Client: The target is the spore protease YyaC from Syntrophomonadaceae, or possibly one domain of it, and the binder is a nanobody.

Target sequence: MIIVEKHYRQAEAKDALIEALHSNLNLLEREPLFLCIGTDRNILDCFGPLAGTMIREQSPELLVFGSLEHPLHGKNLRQKLKMIKNDHSSGIEIAIDASVGREEELGIIKFRHGPLFPGKALGKRLPAVGEFSIIAMVGIKPEVRNWNSLGQGSITAVYHMARLLADAIVEWNEYRVSSSS

Starting nanobody: EVQLVESGGGLVQPGGSLRLSCAASGFSLKDILFIGWVRRAPGKGEELVARILPFKGRTSYADSVKGRFTISADISKNTAYLQMNSLRVEDTAVYYCARVRFGPDFSGTRYDYWGQGTLVTVSS

Backbone model:
Amino acid sequence: MIIVEKHYRQAEAKDALIEALHSNLNLLEREPLFLCIGTDRNILDCFGPLAGTMIREQSPELLVFGSLEHPLHGKNLRQKLKMIKNDHSSGIEIAIDASVGREEELGIIKFRHGPLFPGKALGKRLPAVGEFSIIAMVGIKPEVRNWNSLGQGSITAVYHMARLLADAIVEWNEYRVSSSS
Amino acid sequence: EVQLVESGGGLVQPGGSLRLSCAASGFSLKDILFIGWVRRAPGKGEELVARILPFKGRTSYADSVKGRFTISADISKNTAYLQMNSLRVEDTAVYYCARVRFGPDFSGTRYDYWGQGTLVTVSS
């Protein structure tokens, strides 16, 4: 279920994400756990780790798993999730990942109720991640007849989407910690 | 219960000024939320003319009012304001204070709560 979706260039995009985080997370009084999924290996897969790195740099007190230096990816996800759930059993899990879709969806950040299913498009059996999910539409899904099917992602767009999301999370957290005292 | 009460409307000549007030009760403007001014003129749809995030003071304006209208908030009085300068005949409308929400779709702007409105008439 989509809570909000905005293109990263919309003037209200950051404010809409902050409002959505506040409205859906603050009443739960549980520690947020940001699970940033991806690798540092290519533009289409680095959104999560990039966002995670940006969040950690600005708000080191936030519990963020997945960064450029320490990514959460398909090979380690199952093991890492088990450890995170054991160590933080009462936390609210927010999964963050990139996706591909139609051309008109490019640059959209979606905040949703419910988990991500990493690797589903590739037929992999990876665990569902998160009670909430944030998805950045970083590329266009290739068509069979399009032999130039390498990702249509832009490093500029990925950077701006990651910066927008990280800044929204950091600003939301400043309010959250000051209100709960 | 949530209430928004507008005041400050009236009759004014073109080029004149008015200040509208929106007193909120049942919630606090220090929270993360958005307050806006929406206007309705006869035969026209709704127009969100100004919006503020009082927690941070961040504002947004419709192109039709940029440079002439200023939205502000006084958190201690739990009140939002719309300063309207250089008023024009086309600014004639009923002005409503509303809590603004962002909906699940691209264009989705929602209004959770509305005041009763205050009439602004700009005429010679």
């Amino acid at each position: 279920m989509i809570i909000v979706e905005k293109h990263y260039r919309q003037a209200e995009a950051k404010d809409a994400l902050i409002e959505a985080l506040h409205s859906n997370l603050n009443l739960l009084e549980r520690e947020p756990l940001f699970l940033c999924i991806g690798t540092d290996r290519n533009i289409l897969d680095c959104f999560g780790p990039l966002a995670g790195t940006m969040i950690r740099e600005q708000s080191p007190e936030l519990l963020v798993f997945g960064s450029l230096e320490h990514p959460l990816h398909g090979k380690n996800l199952r093991q890492k999730l088990k450890m995170i759930k054991n160590d933080h059993s009462s936390g609210i899990e927010i999964a963050i990942d990139a996706s591909v879709g139609r051309e008109e969806e490019l640059g959209i950040i979606k905040f949703r109720h419910g988990p991500l299913f990493p690797g589903k498009a590739l037929g992999k059996r990876l665990p569902a991640v998160g009670e909430f999910s944030i998805i950045a539409m970083v590329g266009i899904k290739p068509e069979v007849r399009n032999w130039n099917s390498l990702g249509q992602g832009s490093i500029t767009a990925v950077y701006h989407m990651a910066r927008l999301l990280a800044d929204a999370i950091v600003e939301w957290n400043e309010y959250r910690v000051s209100s709960s005292s | 219960e949530v209430q928004l009460v507008e005041s400050g409307g009236g009759l004014v000549q073109p080029g004149g000024s008015l200040r509208l007030s929106c007193a909120a009760s049942g919630f606090s403007l220090k929270d993360i939320l958005f307050i806006g001014w929406v206007r309705r003129a006869p035969g026209k749809g709704e127009e969100l003319v100004a919006r503020i995030l009082p927690f941070k003071g961040r504002t947004s304006y419709a192109d039709s009012v940029k440079g002439r209208f200023t939205i502000s908030a006084d958190i201690s009085k739990n009140t939002a304001y719309l300063q309207m300068n250089s008023l024009r005949v086309e600014d004639t409308a009923v002005y409503y204070c509303a809590r603004v929400r962002f909906g699940p779709d691209f264009s989705g702007t929602r209004y959770d709560y509305w005041g009763q409105g205050t009439l602004v008439t700009v005429s010679s």

Where do they meet?

Consultant: Mainly on an acidic, helical surface spanning target residues Glu12 to Ser23 and Glu171 to Ser178, where Ile18, His22 and Tyr175 offer a patch for hydrophobic packing. An N-terminal strand, Ile3 to His7, adjoins it. Every structure here, like every gain, loss or lack of change, is a computational estimate and not a measurement.

Client: With the starting nanobody as the baseline, what does Phe34→Arg in CDR1 do?

Consultant: It is predicted to impair binding. The phenylalanine lies against the target's Asp15 and Glu19, and the mutant cannot be placed reliably. Arginine might seem a natural partner for those acids, but a flat ring probably fits against their side chains better.

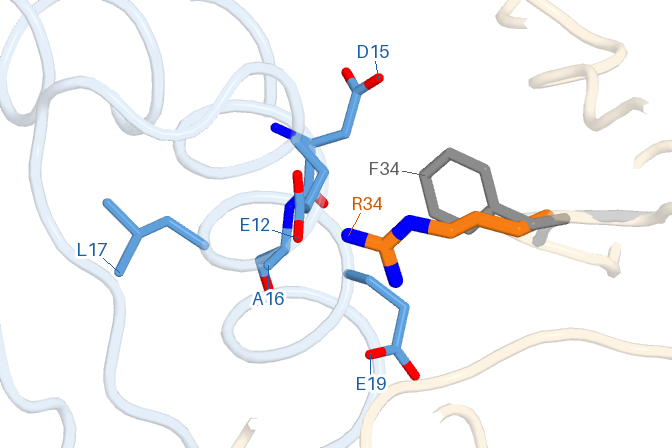
Phe34→Arg overlaid on the baseline pose, with the old side chain in gray, the new one in orange and target residues, including Asp15 and Glu19, in blue. Only one of the repeated predictions is pictured each time, with dashes for its possible hydrogen bonds; a bond that most other predictions lack is treated as absent in the text.

Client: And Phe102→Tyr in CDR3?

Consultant: That mutant ranks worse. Phe102 rests across the target's Glu12, Asp15, Ala16 and Glu19, whereas tyrosine yields no dependable pose. The added hydroxyl may be hard to accommodate so close to the helix.

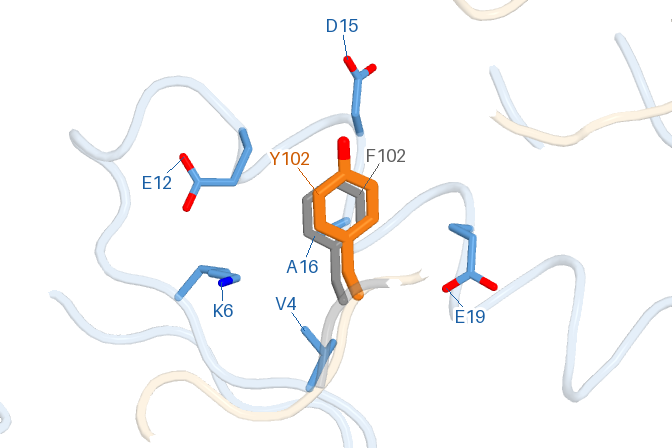
Phe102→Tyr beside target residues Glu12, Asp15, Ala16 and Glu19.

Client: What about Arg51→Pro in CDR2?

Consultant: It is predicted to be damaging. Arg51 forms a salt bridge with the target's Asp15, which proline cannot replace. Proline could also distort the backbone, though the mutant's placement is too uncertain to tell.

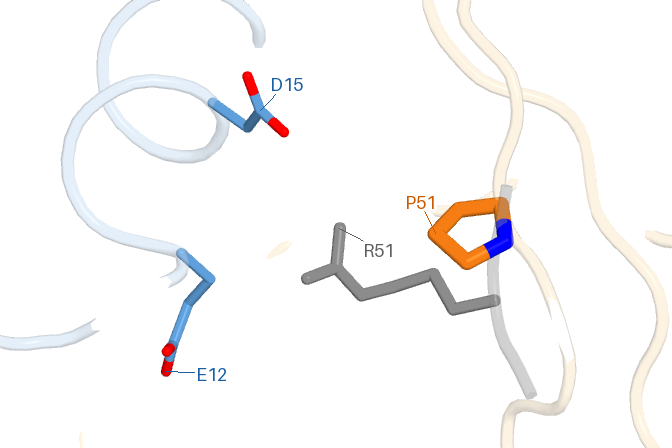
Arg51→Pro with target residues Glu12 and Asp15.

Client: How does Asp31→His/Phe55→Val/Lys56→Asn fare, across CDR1 and CDR2?

Consultant: It underperforms in silico. In the baseline, Asp31 hydrogen-bonds to the target's Tyr175, Phe55 leans on that same ring, and Lys56 lies along Glu171 while pairing with Glu174. The mutant has no clear pose. Losing aromatic surface or positive charge could matter, but no single substitution can be blamed from this result.

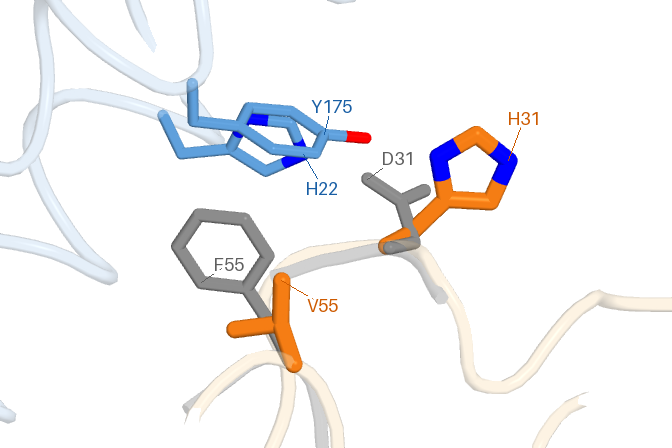
Asp31→His and Phe55→Val overlaid on the baseline pose, near target residues His22 and Tyr175.

Client: Back in CDR3, what happens with Phe102→Arg?

Consultant: The mutant is predicted to bind more weakly. The ring's packing from target Glu12 to Glu19 gives way to no well-defined arrangement. Since tyrosine also loses here, I infer that the position prefers a nonpolar side chain, despite the surrounding acids.

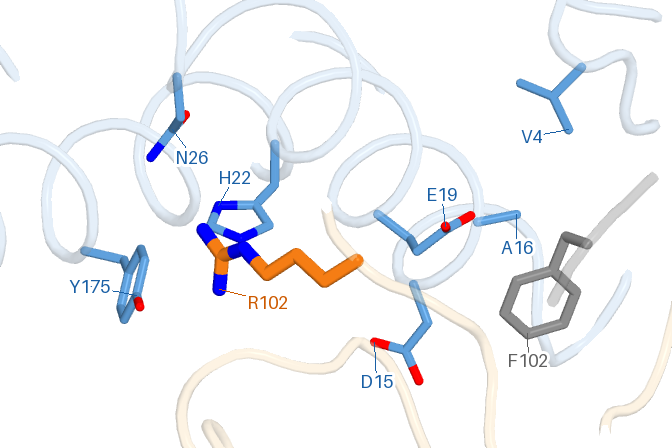
Phe102→Arg overlaid on the baseline pose, with target residues including Asp15, Ala16 and Glu19.

Client: And Arg58→Lys in CDR2?

Consultant: It ranks far worse. Arg58 bridges the target's Asp15 and Glu171, despite the like charge of target Lys14 nearby. With lysine, the model cannot settle on a pose. Arginine's reach and broad guanidinium group may be needed to engage both acids.

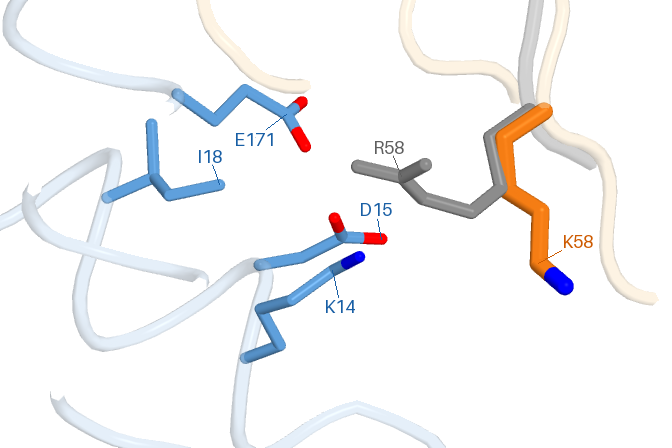
Arg58→Lys overlaid on the baseline pose, among target residues Lys14, Asp15, Ile18 and Glu171.

Client: What does Leu53→Phe do in the same loop?

Consultant: It is predicted to improve binding greatly, and the mutant becomes the baseline. Leucine only grazes the target's Asp15, while phenylalanine packs against Tyr175. The binder's Phe55 also gains contact with target Ser178. The larger ring plausibly fills space that leucine leaves empty.

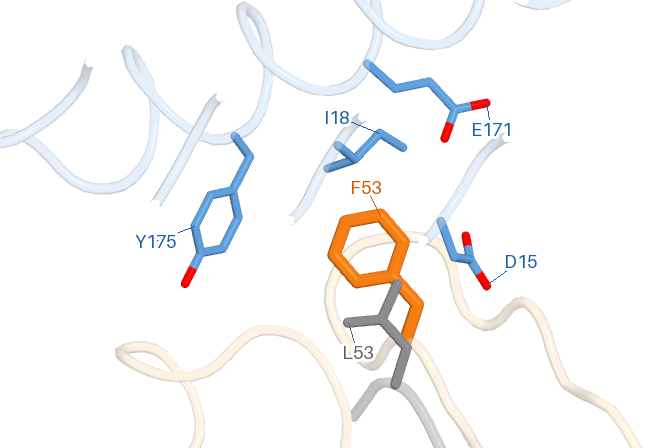
Leu53→Phe with target residues Asp15, Ile18, Glu171 and Tyr175.

Client: On that background, how about Arg51→Lys?

Consultant: It outperforms the baseline in silico and is carried forward with Phe53. Arginine pairs with the target's Asp15, and lysine keeps that salt bridge while also reaching Glu12. Taken with the proline result, this suggests that the position wants a positive charge, and that lysine's compact tip sits better here.

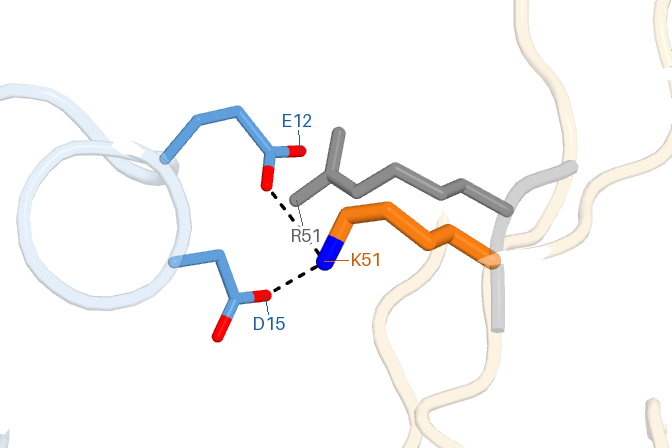
Arg51→Lys beside target residues Glu12 and Asp15.

Client: What of Leu33→Val/Phe106→His/Thr109→Tyr, in CDR1 and CDR3?

Consultant: This mutant is predicted to bind far more tightly, so all three substitutions join the baseline. Leu33 sits against the target's Ile18, Glu19, His22 and Tyr175 beforehand. Val33 makes no lasting contact, but its neighbor Ile32 takes over on Ile18 and His22. Target Tyr175 gains a hydrogen bond from the binder's Asp31 side chain, while losing its bonds to the Lys30 and Asp31 backbone and its contact with Phe53.

In CDR3, His106 gives up the phenylalanine's packing on target Ile108, keeps a backbone hydrogen bond to Gln10, and adds a backbone-to-backbone bond with Glu5. Tyr109 just brushes target Glu12, where threonine has no stable contact. A reseated CDR1 and closer pairing with the strand could both help, but the credit belongs to the set.

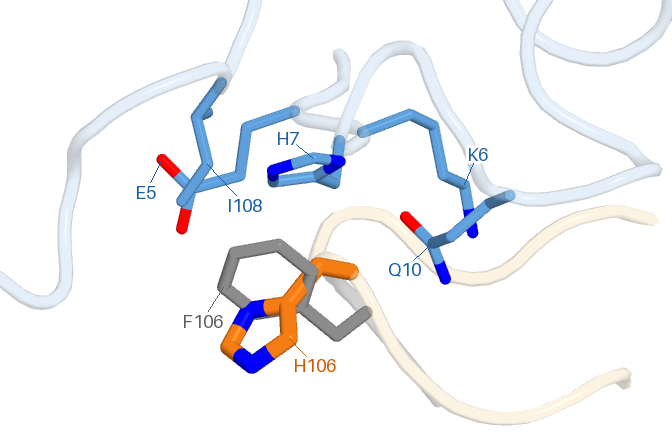
Phe106→His with target residues Glu5, Lys6, His7, Gln10 and Ile108.

Client: How does Phe34→Trp in CDR1 compare?

Consultant: It is predicted to be severely damaging. Phenylalanine's packing on target Asp15 and Glu19 disappears, and tryptophan finds no steady partner. The pose shifts, and the binder's Lys51 loses its salt bridge to Asp15. The bigger ring is probably too bulky for a spot that also disfavors arginine.

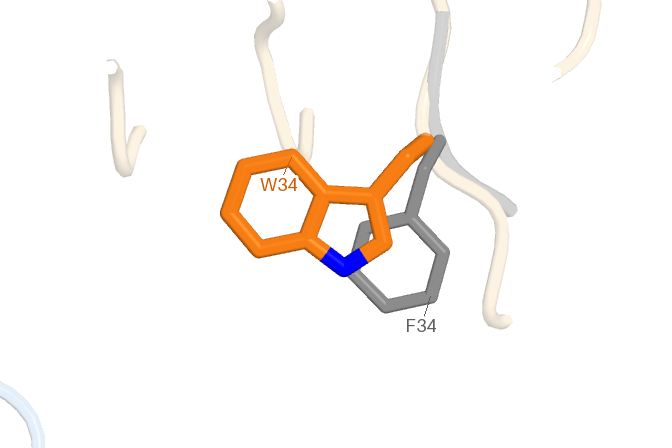
Phe34→Trp with the baseline binder overlaid on the mutant's pose and no target residue near enough to draw.

Client: And Lys56→Tyr/Pro104→Arg/Asp105→His, in CDR2 and CDR3?

Consultant: That combination ranks worse. Tyr56 still lies against target Glu171 and hydrogen-bonds to its backbone, but the salt bridge with Glu174 is gone, as is the one from binder Lys51 to Asp15. Arg104 and His105 preserve the backbone bonds to target Glu5 and Lys6, with Arg104 also touching Ile2, and His105 packing against and hydrogen-bonding to Glu5. The lost salt bridges may outweigh these additions, though the effects are not separated.

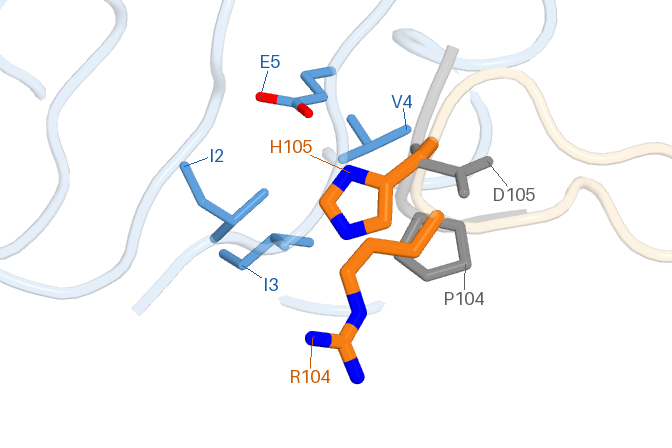
Pro104→Arg and Asp105→His alongside target residues Ile2 to Glu5.

Client: What about His106→Ser in CDR3?

Consultant: It is predicted to be tolerated, ranking about level, and the baseline keeps histidine. His106 makes backbone hydrogen bonds with the target's Glu5 and Gln10, while serine merely skims Lys6. The contacts don't explain why this costs so little, but histidine itself seems dispensable.

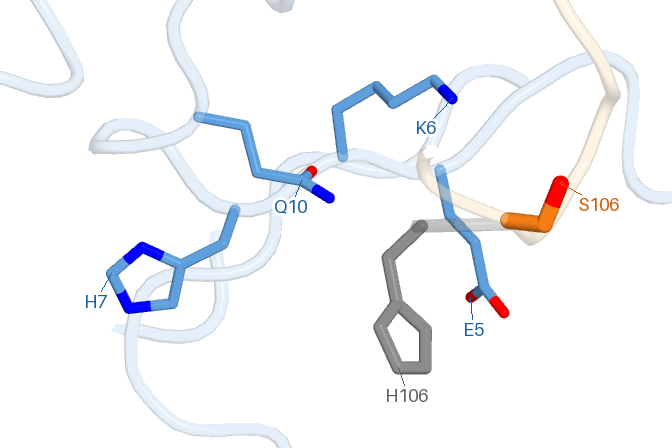
His106→Ser near target residues Glu5, Lys6, His7 and Gln10.

Client: What does Lys56→Asn in CDR2 do by itself?

Consultant: It underperforms in silico. Asparagine hydrogen-bonds to target Glu171, but lacks lysine's packing there and its salt bridge with Glu174. Elsewhere, the binder's Phe55 and Arg58 pick up contacts with target Ser178 and Lys14 respectively, and Phe34 loses Glu19. The Tyr56 mutant lacks the same bridge, so a long, positive side chain appears useful here.

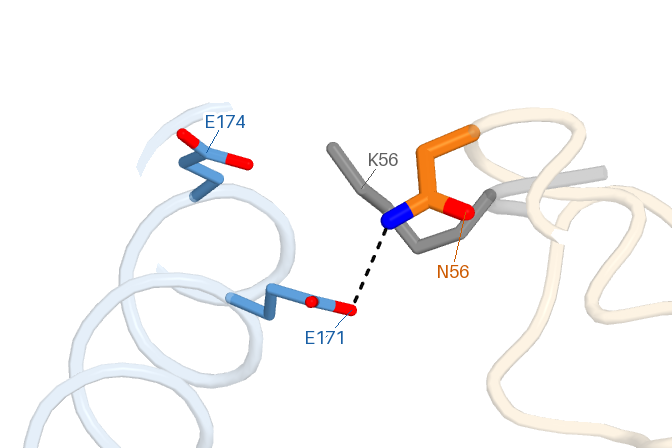
Lys56→Asn with target residues Glu171 and Glu174.

Client: And Asp31→Thr in CDR1?

Consultant: Predicted binding is essentially unchanged, and Asp31 stays. Either residue packs against the target's Tyr175 and hydrogen-bonds to it, which suggests that a small polar group is enough and the negative charge is optional.

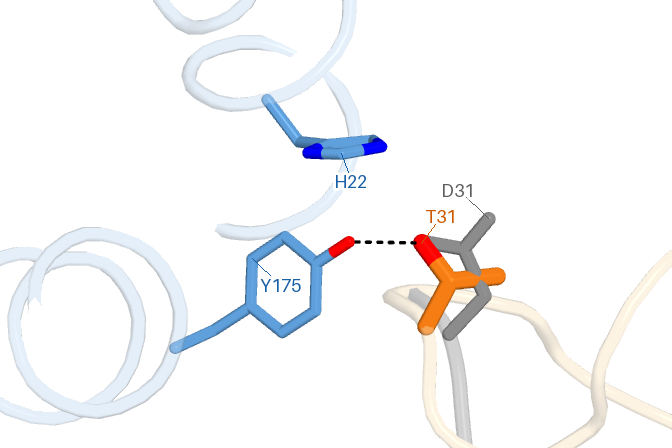
Asp31→Thr beside target residues His22 and Tyr175.

Client: How does Asp105→Arg in CDR3 fare?

Consultant: It is predicted to impair binding sharply, so aspartate remains. Asp105 makes a backbone hydrogen bond to target Lys6, and the mutant has no trustworthy pose. A backbone contact alone doesn't explain so large a drop. Arginine might crowd the strand, repel Lys6 or reshape the loop.

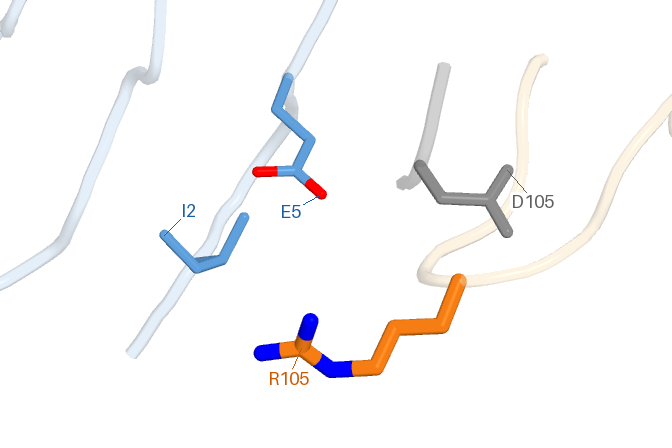
Asp105→Arg overlaid on the baseline pose, near target residues Ile2 and Glu5.

Client: Which design ranks best overall?

Consultant: The one carrying Leu33→Val/Arg51→Lys/Leu53→Phe/Phe106→His/Thr109→Tyr. It ranks far better than the starting nanobody, and its interface is predicted with confidence. In this complex, Phe53 rests on target Ile18, and Lys51 pairs with Asp15 but no longer with Glu12.

Its sequence: EVQLVESGGGLVQPGGSLRLSCAASGFSLKDIVFIGWVRRAPGKGEELVAKIFPFKGRTSYADSVKGRFTISADISKNTAYLQMNSLRVEDTAVYYCARVRFGPDHSGYRYDYWGQGTLVTVSS

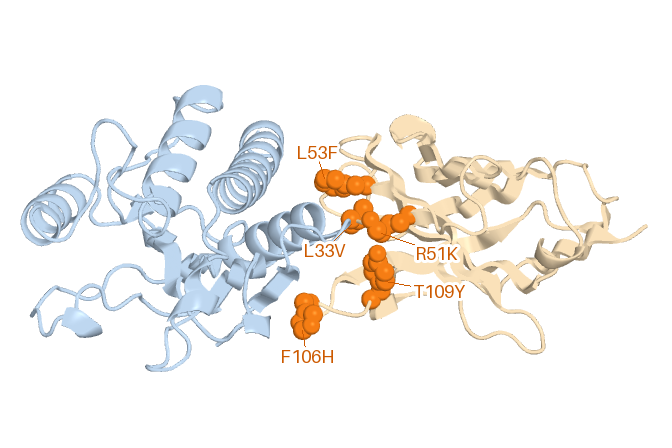
The whole final complex, with the target in pale blue, the binder in pale orange and the side chains that differ from the start as orange spheres.

Client: So what does this target want from a binder?

Consultant: The predictions favor nonpolar packing on the helices, flanked by well-placed positive charges. The binder's Phe34 and Phe102 cover the target surface around Asp15 and Glu19, while Ile32, Phe53 and Phe55 cover the patch of Ile18, His22 and Tyr175. At binder position 53, phenylalanine is much preferred to leucine.

For the charges, shape appears to count too. Lysine is favored at 51 for target Asp15 and at 56 for Glu174, but arginine at 58 for spanning Asp15 and Glu171. The binder's Arg101 pairs with Glu19, although no mutant tests it. CDR3 residues 103 to 106 hold the target's N-terminal strand through backbone hydrogen bonds, and there is latitude for serine at 106, as there is for threonine at 31.

The predictions argue against adding arginine just because the target is acidic, since it loses at binder positions 34, 102 and 105. They also disfavor tryptophan at 34, tyrosine at 102, proline at 51, lysine at 58 and removing the charge at 56.